A glutamate stands out on one helical face of the DUF2795 domain-containing protein from Intrasporangiaceae, a long, charged side chain set among alanines and leucines. This protein was the target, and a nanobody was the binder. All structures and outcomes here were computed, so each change in binding is a prediction rather than a measurement.

Target sequence: MTDEEVRRMTMVHPAPGTTGDRADGSLAADLADLRLVLADQSFPARQDDLIAACLGRGTPSRLCCRLAKLSREAVYDDLGQVLADVEAAALATG

Starting nanobody: DVQLQASGGGSVQAGGSLRLSCVASQNISSFLSMGWYRQVPGSQRERVALIYDDRPSYAGSVEGRFTISRDNAKNSIYLQMNNLKPEDSAVYYCRALDEELYWGQGTQVTVSS

This is the structural model for those sequences.
Amino acid sequence: MTDEEVRRMTMVHPAPGTTGDRADGSLAADLADLRLVLADQSFPARQDDLIAACLGRGTPSRLCCRLAKLSREAVYDDLGQVLADVEAAALATG
Amino acid sequence: DVQLQASGGGSVQAGGSLRLSCVASQNISSFLSMGWYRQVPGSQRERVALIYDDRPSYAGSVEGRFTISRDNAKNSIYLQMNNLKPEDSAVYYCRALDEELYWGQGTQVTVSS
């Protein structure tokens, strides 16, 4: 049930730009949660490494959806770079 | 509650430089991240530069020209903007993240050709 909700939420989007000109209300919580989920992640890492770590911990699908929007070609040297790109992607699609 | 006060905007000729400052009302070492976004009227706000865990990240359009830095003693972050171009003209917003995203008031940057 929770795992099915995780997978299916990749198809649910926050309203695009409709939360006004400000940050998505769930974005800060998702970034804080991703920091915790990926705290032990080894670097350098790519998107698929990060998604695998996220899925392996049974996290909410919304977090995996955030990671799914990252570039498959990017190589991240640390968690801060990952979180910066997650934030930027969320605000750009607003 | 967190308050962010941005300053340093202004008008400059293309090729010039400006330095933006953002002062926080609390110890900035407690934030997950801080950084700068910018917005041109009619467009969405776009990332310029962010710091997570002392690691800067930049938009591709400003990489090599802009530098974000942090001074914990002054509870401030800075954006050094060099080789400014007319397309850099925008309102620049400081932002901080802990359990929520906090936005400062914007500071206008205008680059004339």

Residues are numbered sequentially along each chain, without an antibody numbering scheme. Every mutation was in the nanobody, and each round was built on and compared with the current lead, initially the starting design.

## Round 1: D53K and S57Y

D53K reversed a charge in CDR2, while S57Y put an aromatic ring in the same loop. The starting design had no reliable placement on the target, so neither original residue had assignable contacts. The pair ranked lower and was dropped. It could not be placed either, leaving the cause unexplained.

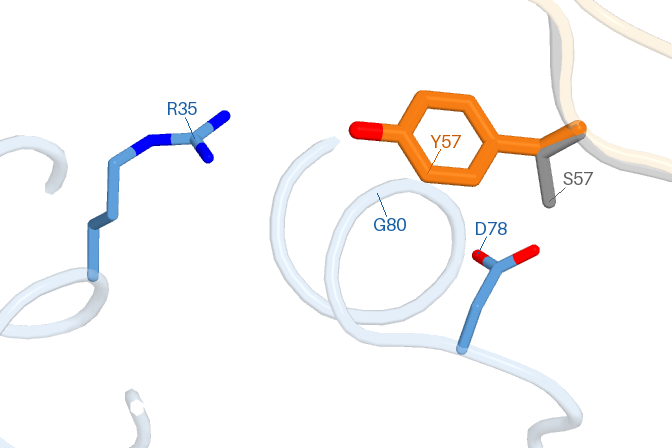
S57Y near target R35, D78 and G80, with the old binder overlaid on the new pose, the old side chain gray, the new one orange and target residues blue. Dashes in these pictures mark polar contacts in a single prediction; the text goes by what most predictions agree on, which may be fewer bonds.

## Round 2: R95L

R95L exchanged a CDR3 arginine, whose partners were still undefined, for leucine. This also ranked lower, and the arginine stayed. The binding mode remained uncertain, so no particular lost contact could account for the result.

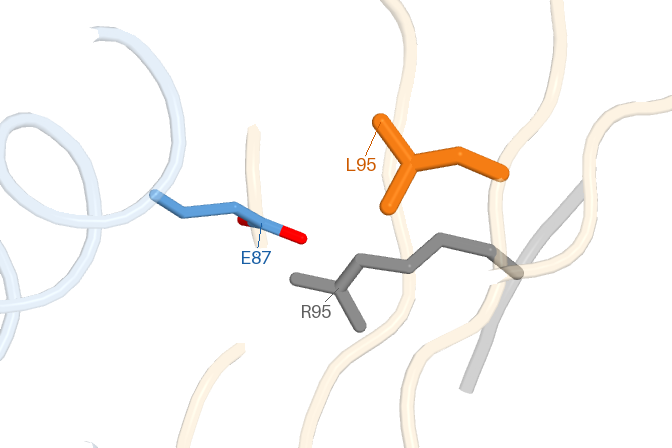
R95L beside target E87.

## Round 3: R55S

R55S shortened a CDR2 arginine, likewise without known contacts, to serine. The variant ranked higher and became the current lead. A credible complex emerged, with S55 hydrogen bonding to target D78 in a loop. Arginine would have complemented that aspartate's charge, so the gain probably reflected size, with a small hydroxyl fitting where a long side chain could not.

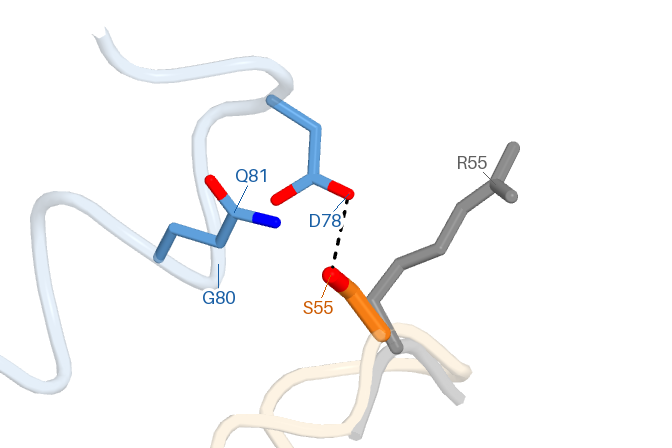
R55S with target D78, G80 and Q81, the old binder superposed on the new pose.

## Round 4: S33T and Y52M

S33T added a methyl group to a CDR1 serine that grazed target E87, the prominent glutamate. Y52M replaced a CDR2 tyrosine that lay against target G80, L83 and A84 and hydrogen bonded to E87. Together they ranked far lower and were discarded. The binder no longer had a dependable pose. Losing the tyrosine's ring and hydroxyl was a plausible cause, though the two mutations were not separated.

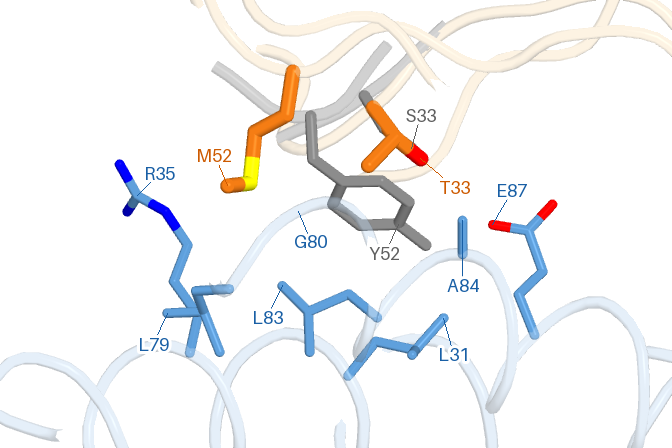
Y52M and S33T overlaid on the earlier pose, with target residues including G80, L83, A84 and E87.

## Round 5: S57N and D98L

S57N lengthened a CDR2 serine that brushed target A84, and D98L removed a CDR3 charge at the fringe of target A28. The combination ranked higher, and both mutations were carried forward. N57 packed against A84, whereas L98 still only skimmed A28. The binder shifted, and its R95 stopped packing on target E87. Closer contact at 57 or one less acid near an acidic surface may have helped, but neither mutation could be credited alone.

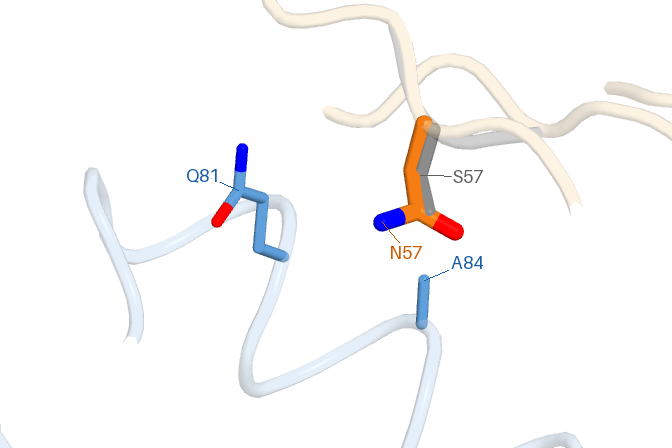
S57N next to target Q81 and A84.

## Round 6: Y52W

Y52W enlarged the ring that covered target G80, L83 and A84, and removed the hydroxyl bonded to E87. The ranking was essentially unchanged, so the current lead kept tyrosine. In a shifted pose, W52 rested on target L31, R35, G80 and L83. Binder L101 gained packing on E87, while binder R47 lost it on A88. The broader aromatic surface may have compensated for the missing hydrogen bond.

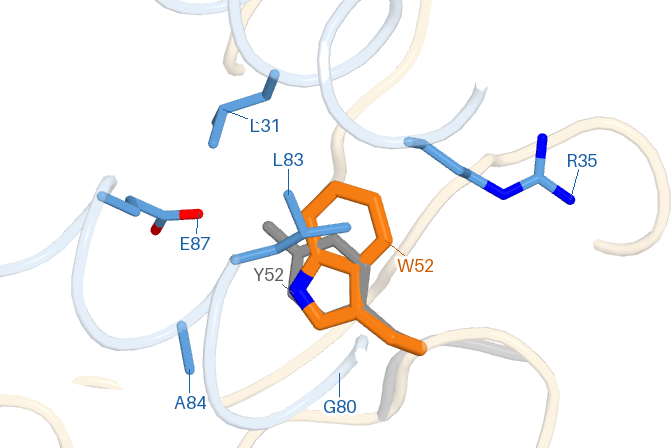
Y52W among target L31, R35, G80, L83, A84 and E87, with the old binder overlaid on the new pose.

## Round 7: L97K

L97K put a charge in CDR3, where leucine had nestled against target A28 and L31. It ranked far lower and was not kept. The model could no longer settle on a pose. Those nonpolar partners offered nothing to replace the water around a lysine's amino group, which probably made it costly to bury.

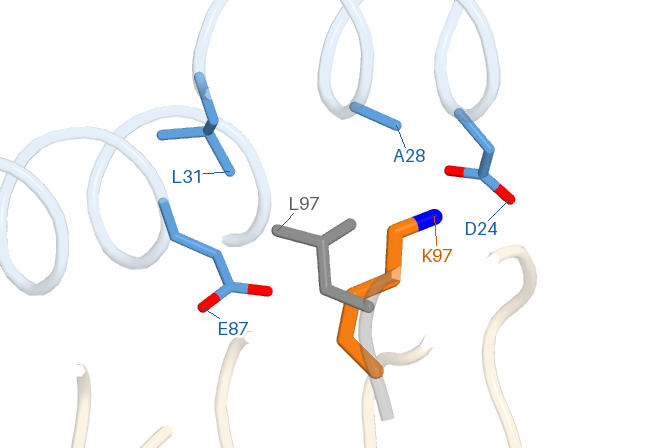
L97K near target D24, A28, L31 and E87.

## Round 8: L50I

L50I moved the branch point of a CDR2 side chain that packed on target A84. The variant ranked lower, so leucine remained. I50 made only glancing contact with target A84 and E87. The two isomers are similarly hydrophobic, which suggested that leucine's shape reached the small alanine better.

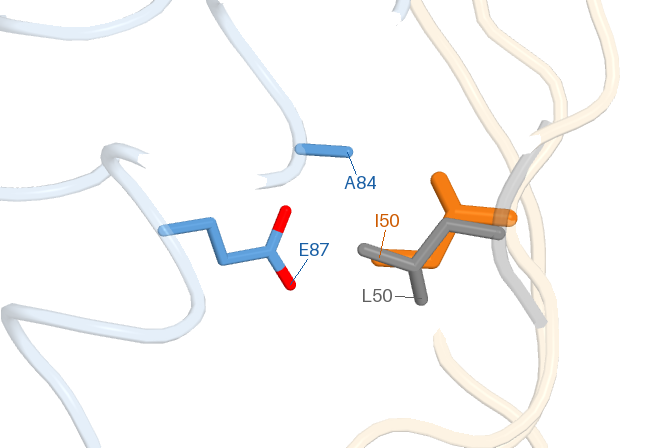
L50I beside target A84 and E87.

## Round 9: Y52R

Y52R substituted arginine for the tyrosine spanning target G80, L83, A84 and E87. The result ranked far lower, and the current lead stood. No convincing complex formed. Arginine could in principle have paired with E87, but a flexible, charged chain was probably a poor cover for the nonpolar patch beside it.

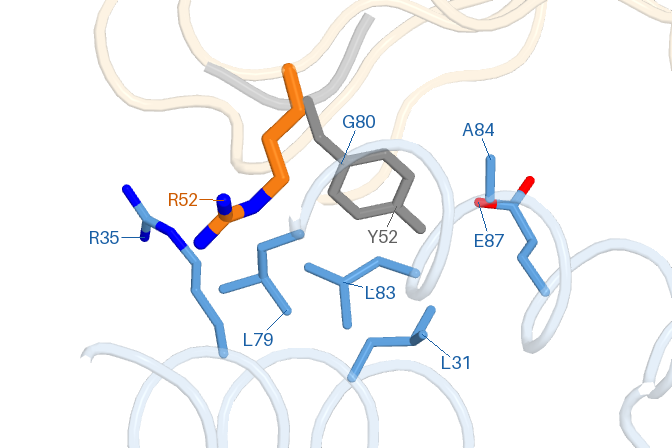
Y52R placed on the earlier pose, with target residues including R35, G80, L83, A84 and E87.

## Round 10: P56I

P56I replaced a CDR2 proline that had no consistent contact with the target. This design ranked higher and took over as the current lead. I56 hydrogen bonded to target Q81 through its backbone. Its neighbours also gained, with S55 packing on G80 and N57 both packing on and hydrogen bonding to Q81, although binder R47 lost its packing on A88. Proline restricts the backbone and lacks an amide hydrogen, so its removal probably mattered more than the isoleucine side chain did.

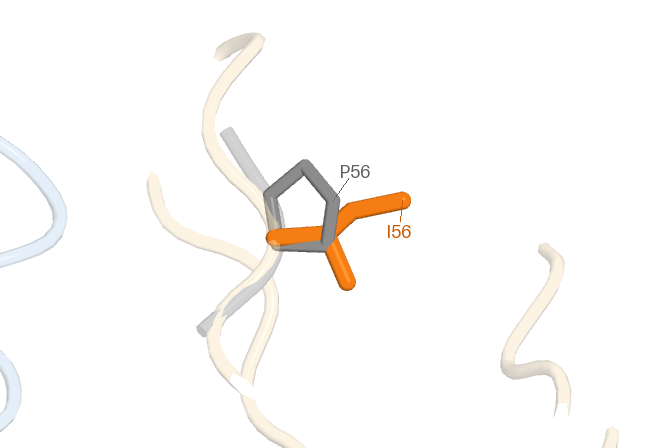
P56I, with no target residue close enough to be drawn.

## Round 11: S55V

S55V placed a branched hydrocarbon where serine hydrogen bonded to target D78 and Q81 and sat against G80. It ranked far lower and was set aside. The binder's placement became uncertain. Valine could make neither side-chain hydrogen bond, and its extra bulk may have crowded the close approach to the glycine.

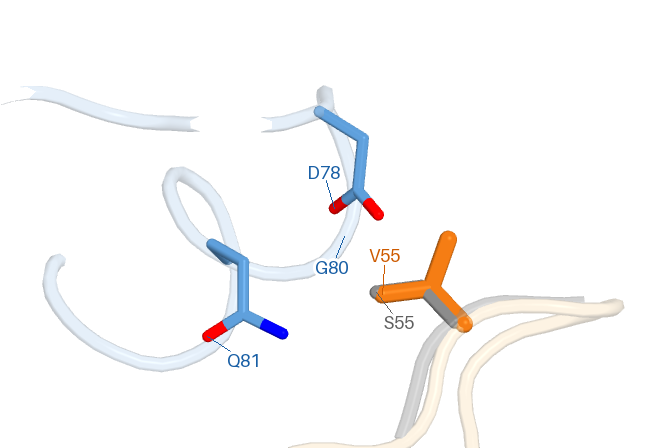
S55V superposed on the earlier pose, beside target D78, G80 and Q81.

## Round 12: Y52L

Y52L offered an aliphatic side chain in place of the tyrosine that packed on target G80, L83 and A84 and bonded to E87. Leucine ranked far lower, leaving the current lead as it was. With no reliable pose remaining, hydrophobicity alone seemed insufficient. Since tryptophan had been tolerated, the likely requirement was a broad, flat ring.

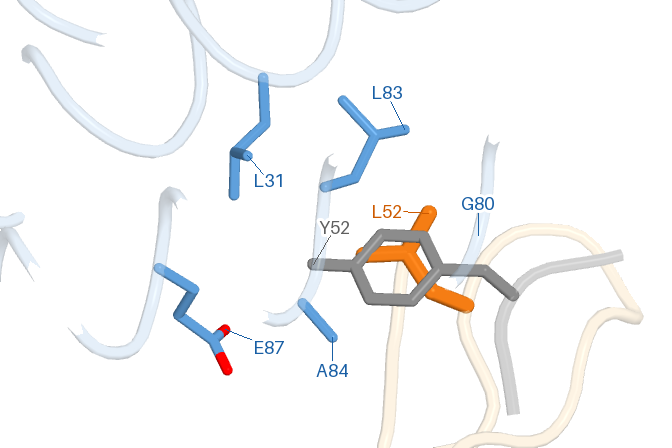
Y52L with target L31, G80, L83, A84 and E87.

## Round 13: L50I and Y52N

L50I and Y52N altered both CDR2 residues that rested on target A84, the tyrosine also contacting G80, L83 and E87. The double mutant ranked far lower and went no further. It had no well-defined pose. L50I had already been unfavorable alone, and the short, polar asparagine probably added to the damage by leaving the ring's patch uncovered.

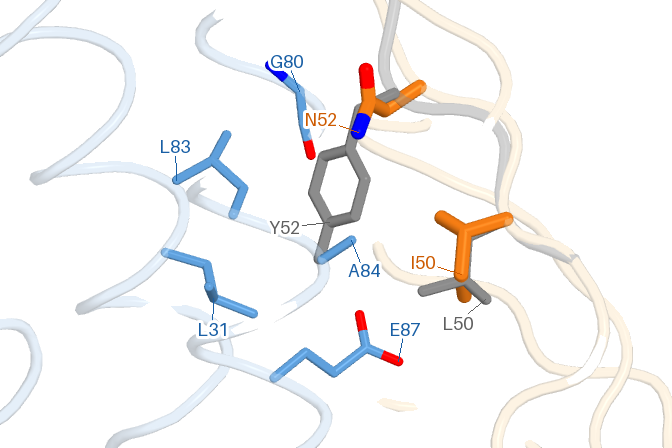
Y52N and L50I overlaid on the earlier pose, near target L31, G80, L83, A84 and E87.

## Round 14: L97I

L97I swapped the CDR3 leucine on target A28 and L31 for its isomer. It ranked far higher and became the current lead. I97 kept A28 but no longer packed on L31, while binder L101 gained contacts with target L27 and A28. The contacts of I97 itself did not explain so large a gain. Branching nearer the backbone may have shaped CDR3 so that L101 seated better, while keeping position 97 nonpolar.

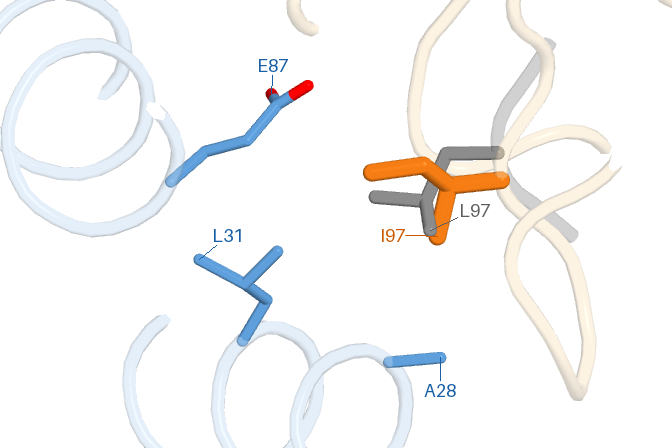
L97I near target A28, L31 and E87.

## Round 15: S55E

S55E introduced an acid at the serine that touched target G80 and hydrogen bonded to D78 and Q81. The mutant ranked far lower, and serine was retained. E55 packed on D78 and G80 and bonded to the G80 backbone, but its negative charge lay close to that of D78. The pose shifted, breaking the hydrogen bonds from binder I56 and N57 to Q81 and the packing of binder L101 on L91. Repulsion and added length probably both contributed.

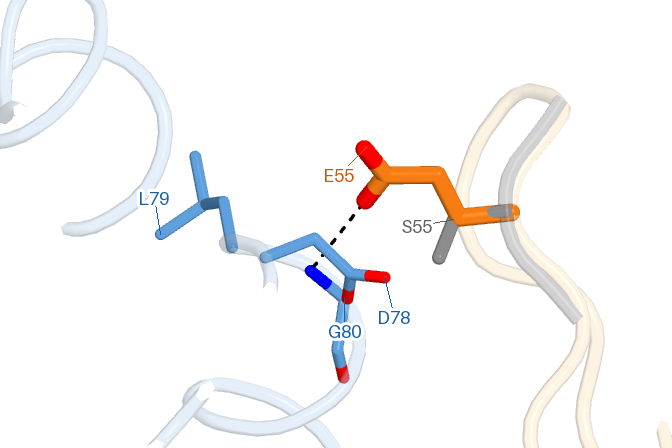
E55 from the S55E mutation beside target D78, L79 and G80, with the old binder overlaid on the new pose.

## Round 16: R95P and I97L

R95P replaced a CDR3 arginine that by then formed a salt bridge with target E87, and I97L restored leucine where isoleucine packed on A28. The pair ranked far lower and was rejected. No trustworthy pose survived. Reversing L97I was expected to cost something, but earlier leucine designs had held a pose, so the lost salt bridge or proline's backbone constraint probably contributed too.

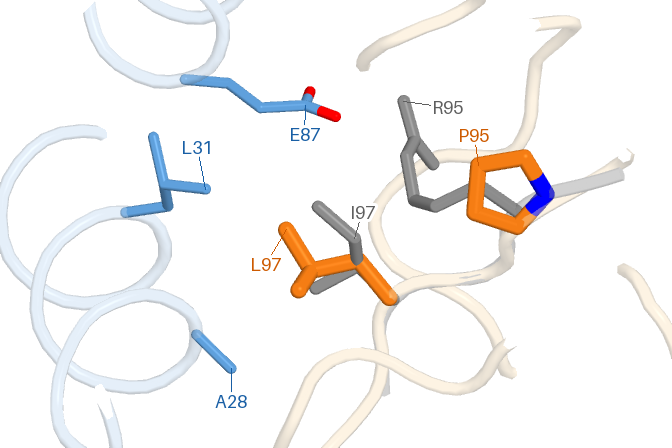
I97L and R95P placed on the earlier pose, with target A28, L31 and E87.

## What the target favors

The best design was the one from round 14, carrying R55S, P56I, S57N, L97I and D98L. It ranked far higher than the start, and its interface was predicted with confidence.

Final nanobody: DVQLQASGGGSVQAGGSLRLSCVASQNISSFLSMGWYRQVPGSQRERVALIYDDSINYAGSVEGRFTISRDNAKNSIYLQMNNLKPEDSAVYYCRAILEELYWGQGTQVTVSS

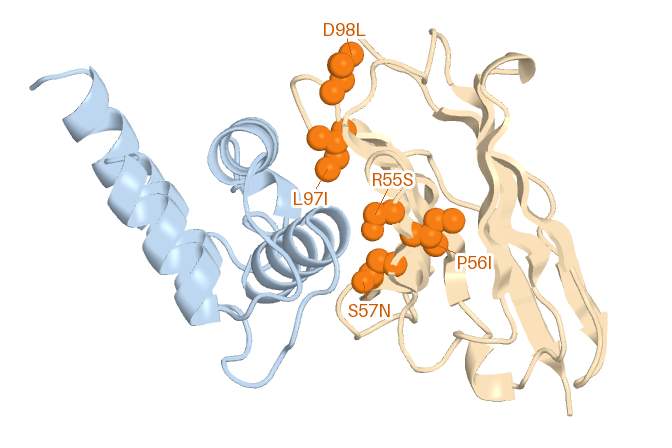
The whole final complex, with the target pale blue, the binder pale orange and side chains that differ from the start as orange spheres.

The predictions favored nonpolar cover for the target's helices, with polar partners for the charged and amide groups among them. In CDR2, binder position 52 needed an aromatic ring over target G80, L83 and A84, with tyrosine or tryptophan serving about equally, and position 50 preferred leucine against A84. Position 55 favored a small serine next to target D78 and Q81. A non-proline residue at 56 and asparagine at 57 supplied further bonds to Q81, although the asparagine's benefit was never isolated.

In CDR3, isoleucine was preferred at 97 against target A28, with binder L101 covering L27, A28 and L91. Target E87 was met by a salt bridge from binder R95 and hydrogen bonds from Y52 and framework Y37. Binder D53 paired with target R35, and R47 with D85. Binder L32 on target L31 and A32, W103 on L91, and Q44 bonded to the A92 backbone completed the modelled interface, though none of these three was varied.

The predictions argued against non-aromatic residues at binder position 52, larger or acidic ones at 55, proline at 56, lysine at 97 and giving up the arginine at 95. Even leucine and isoleucine were not interchangeable, since positions 50 and 97 favored opposite isomers.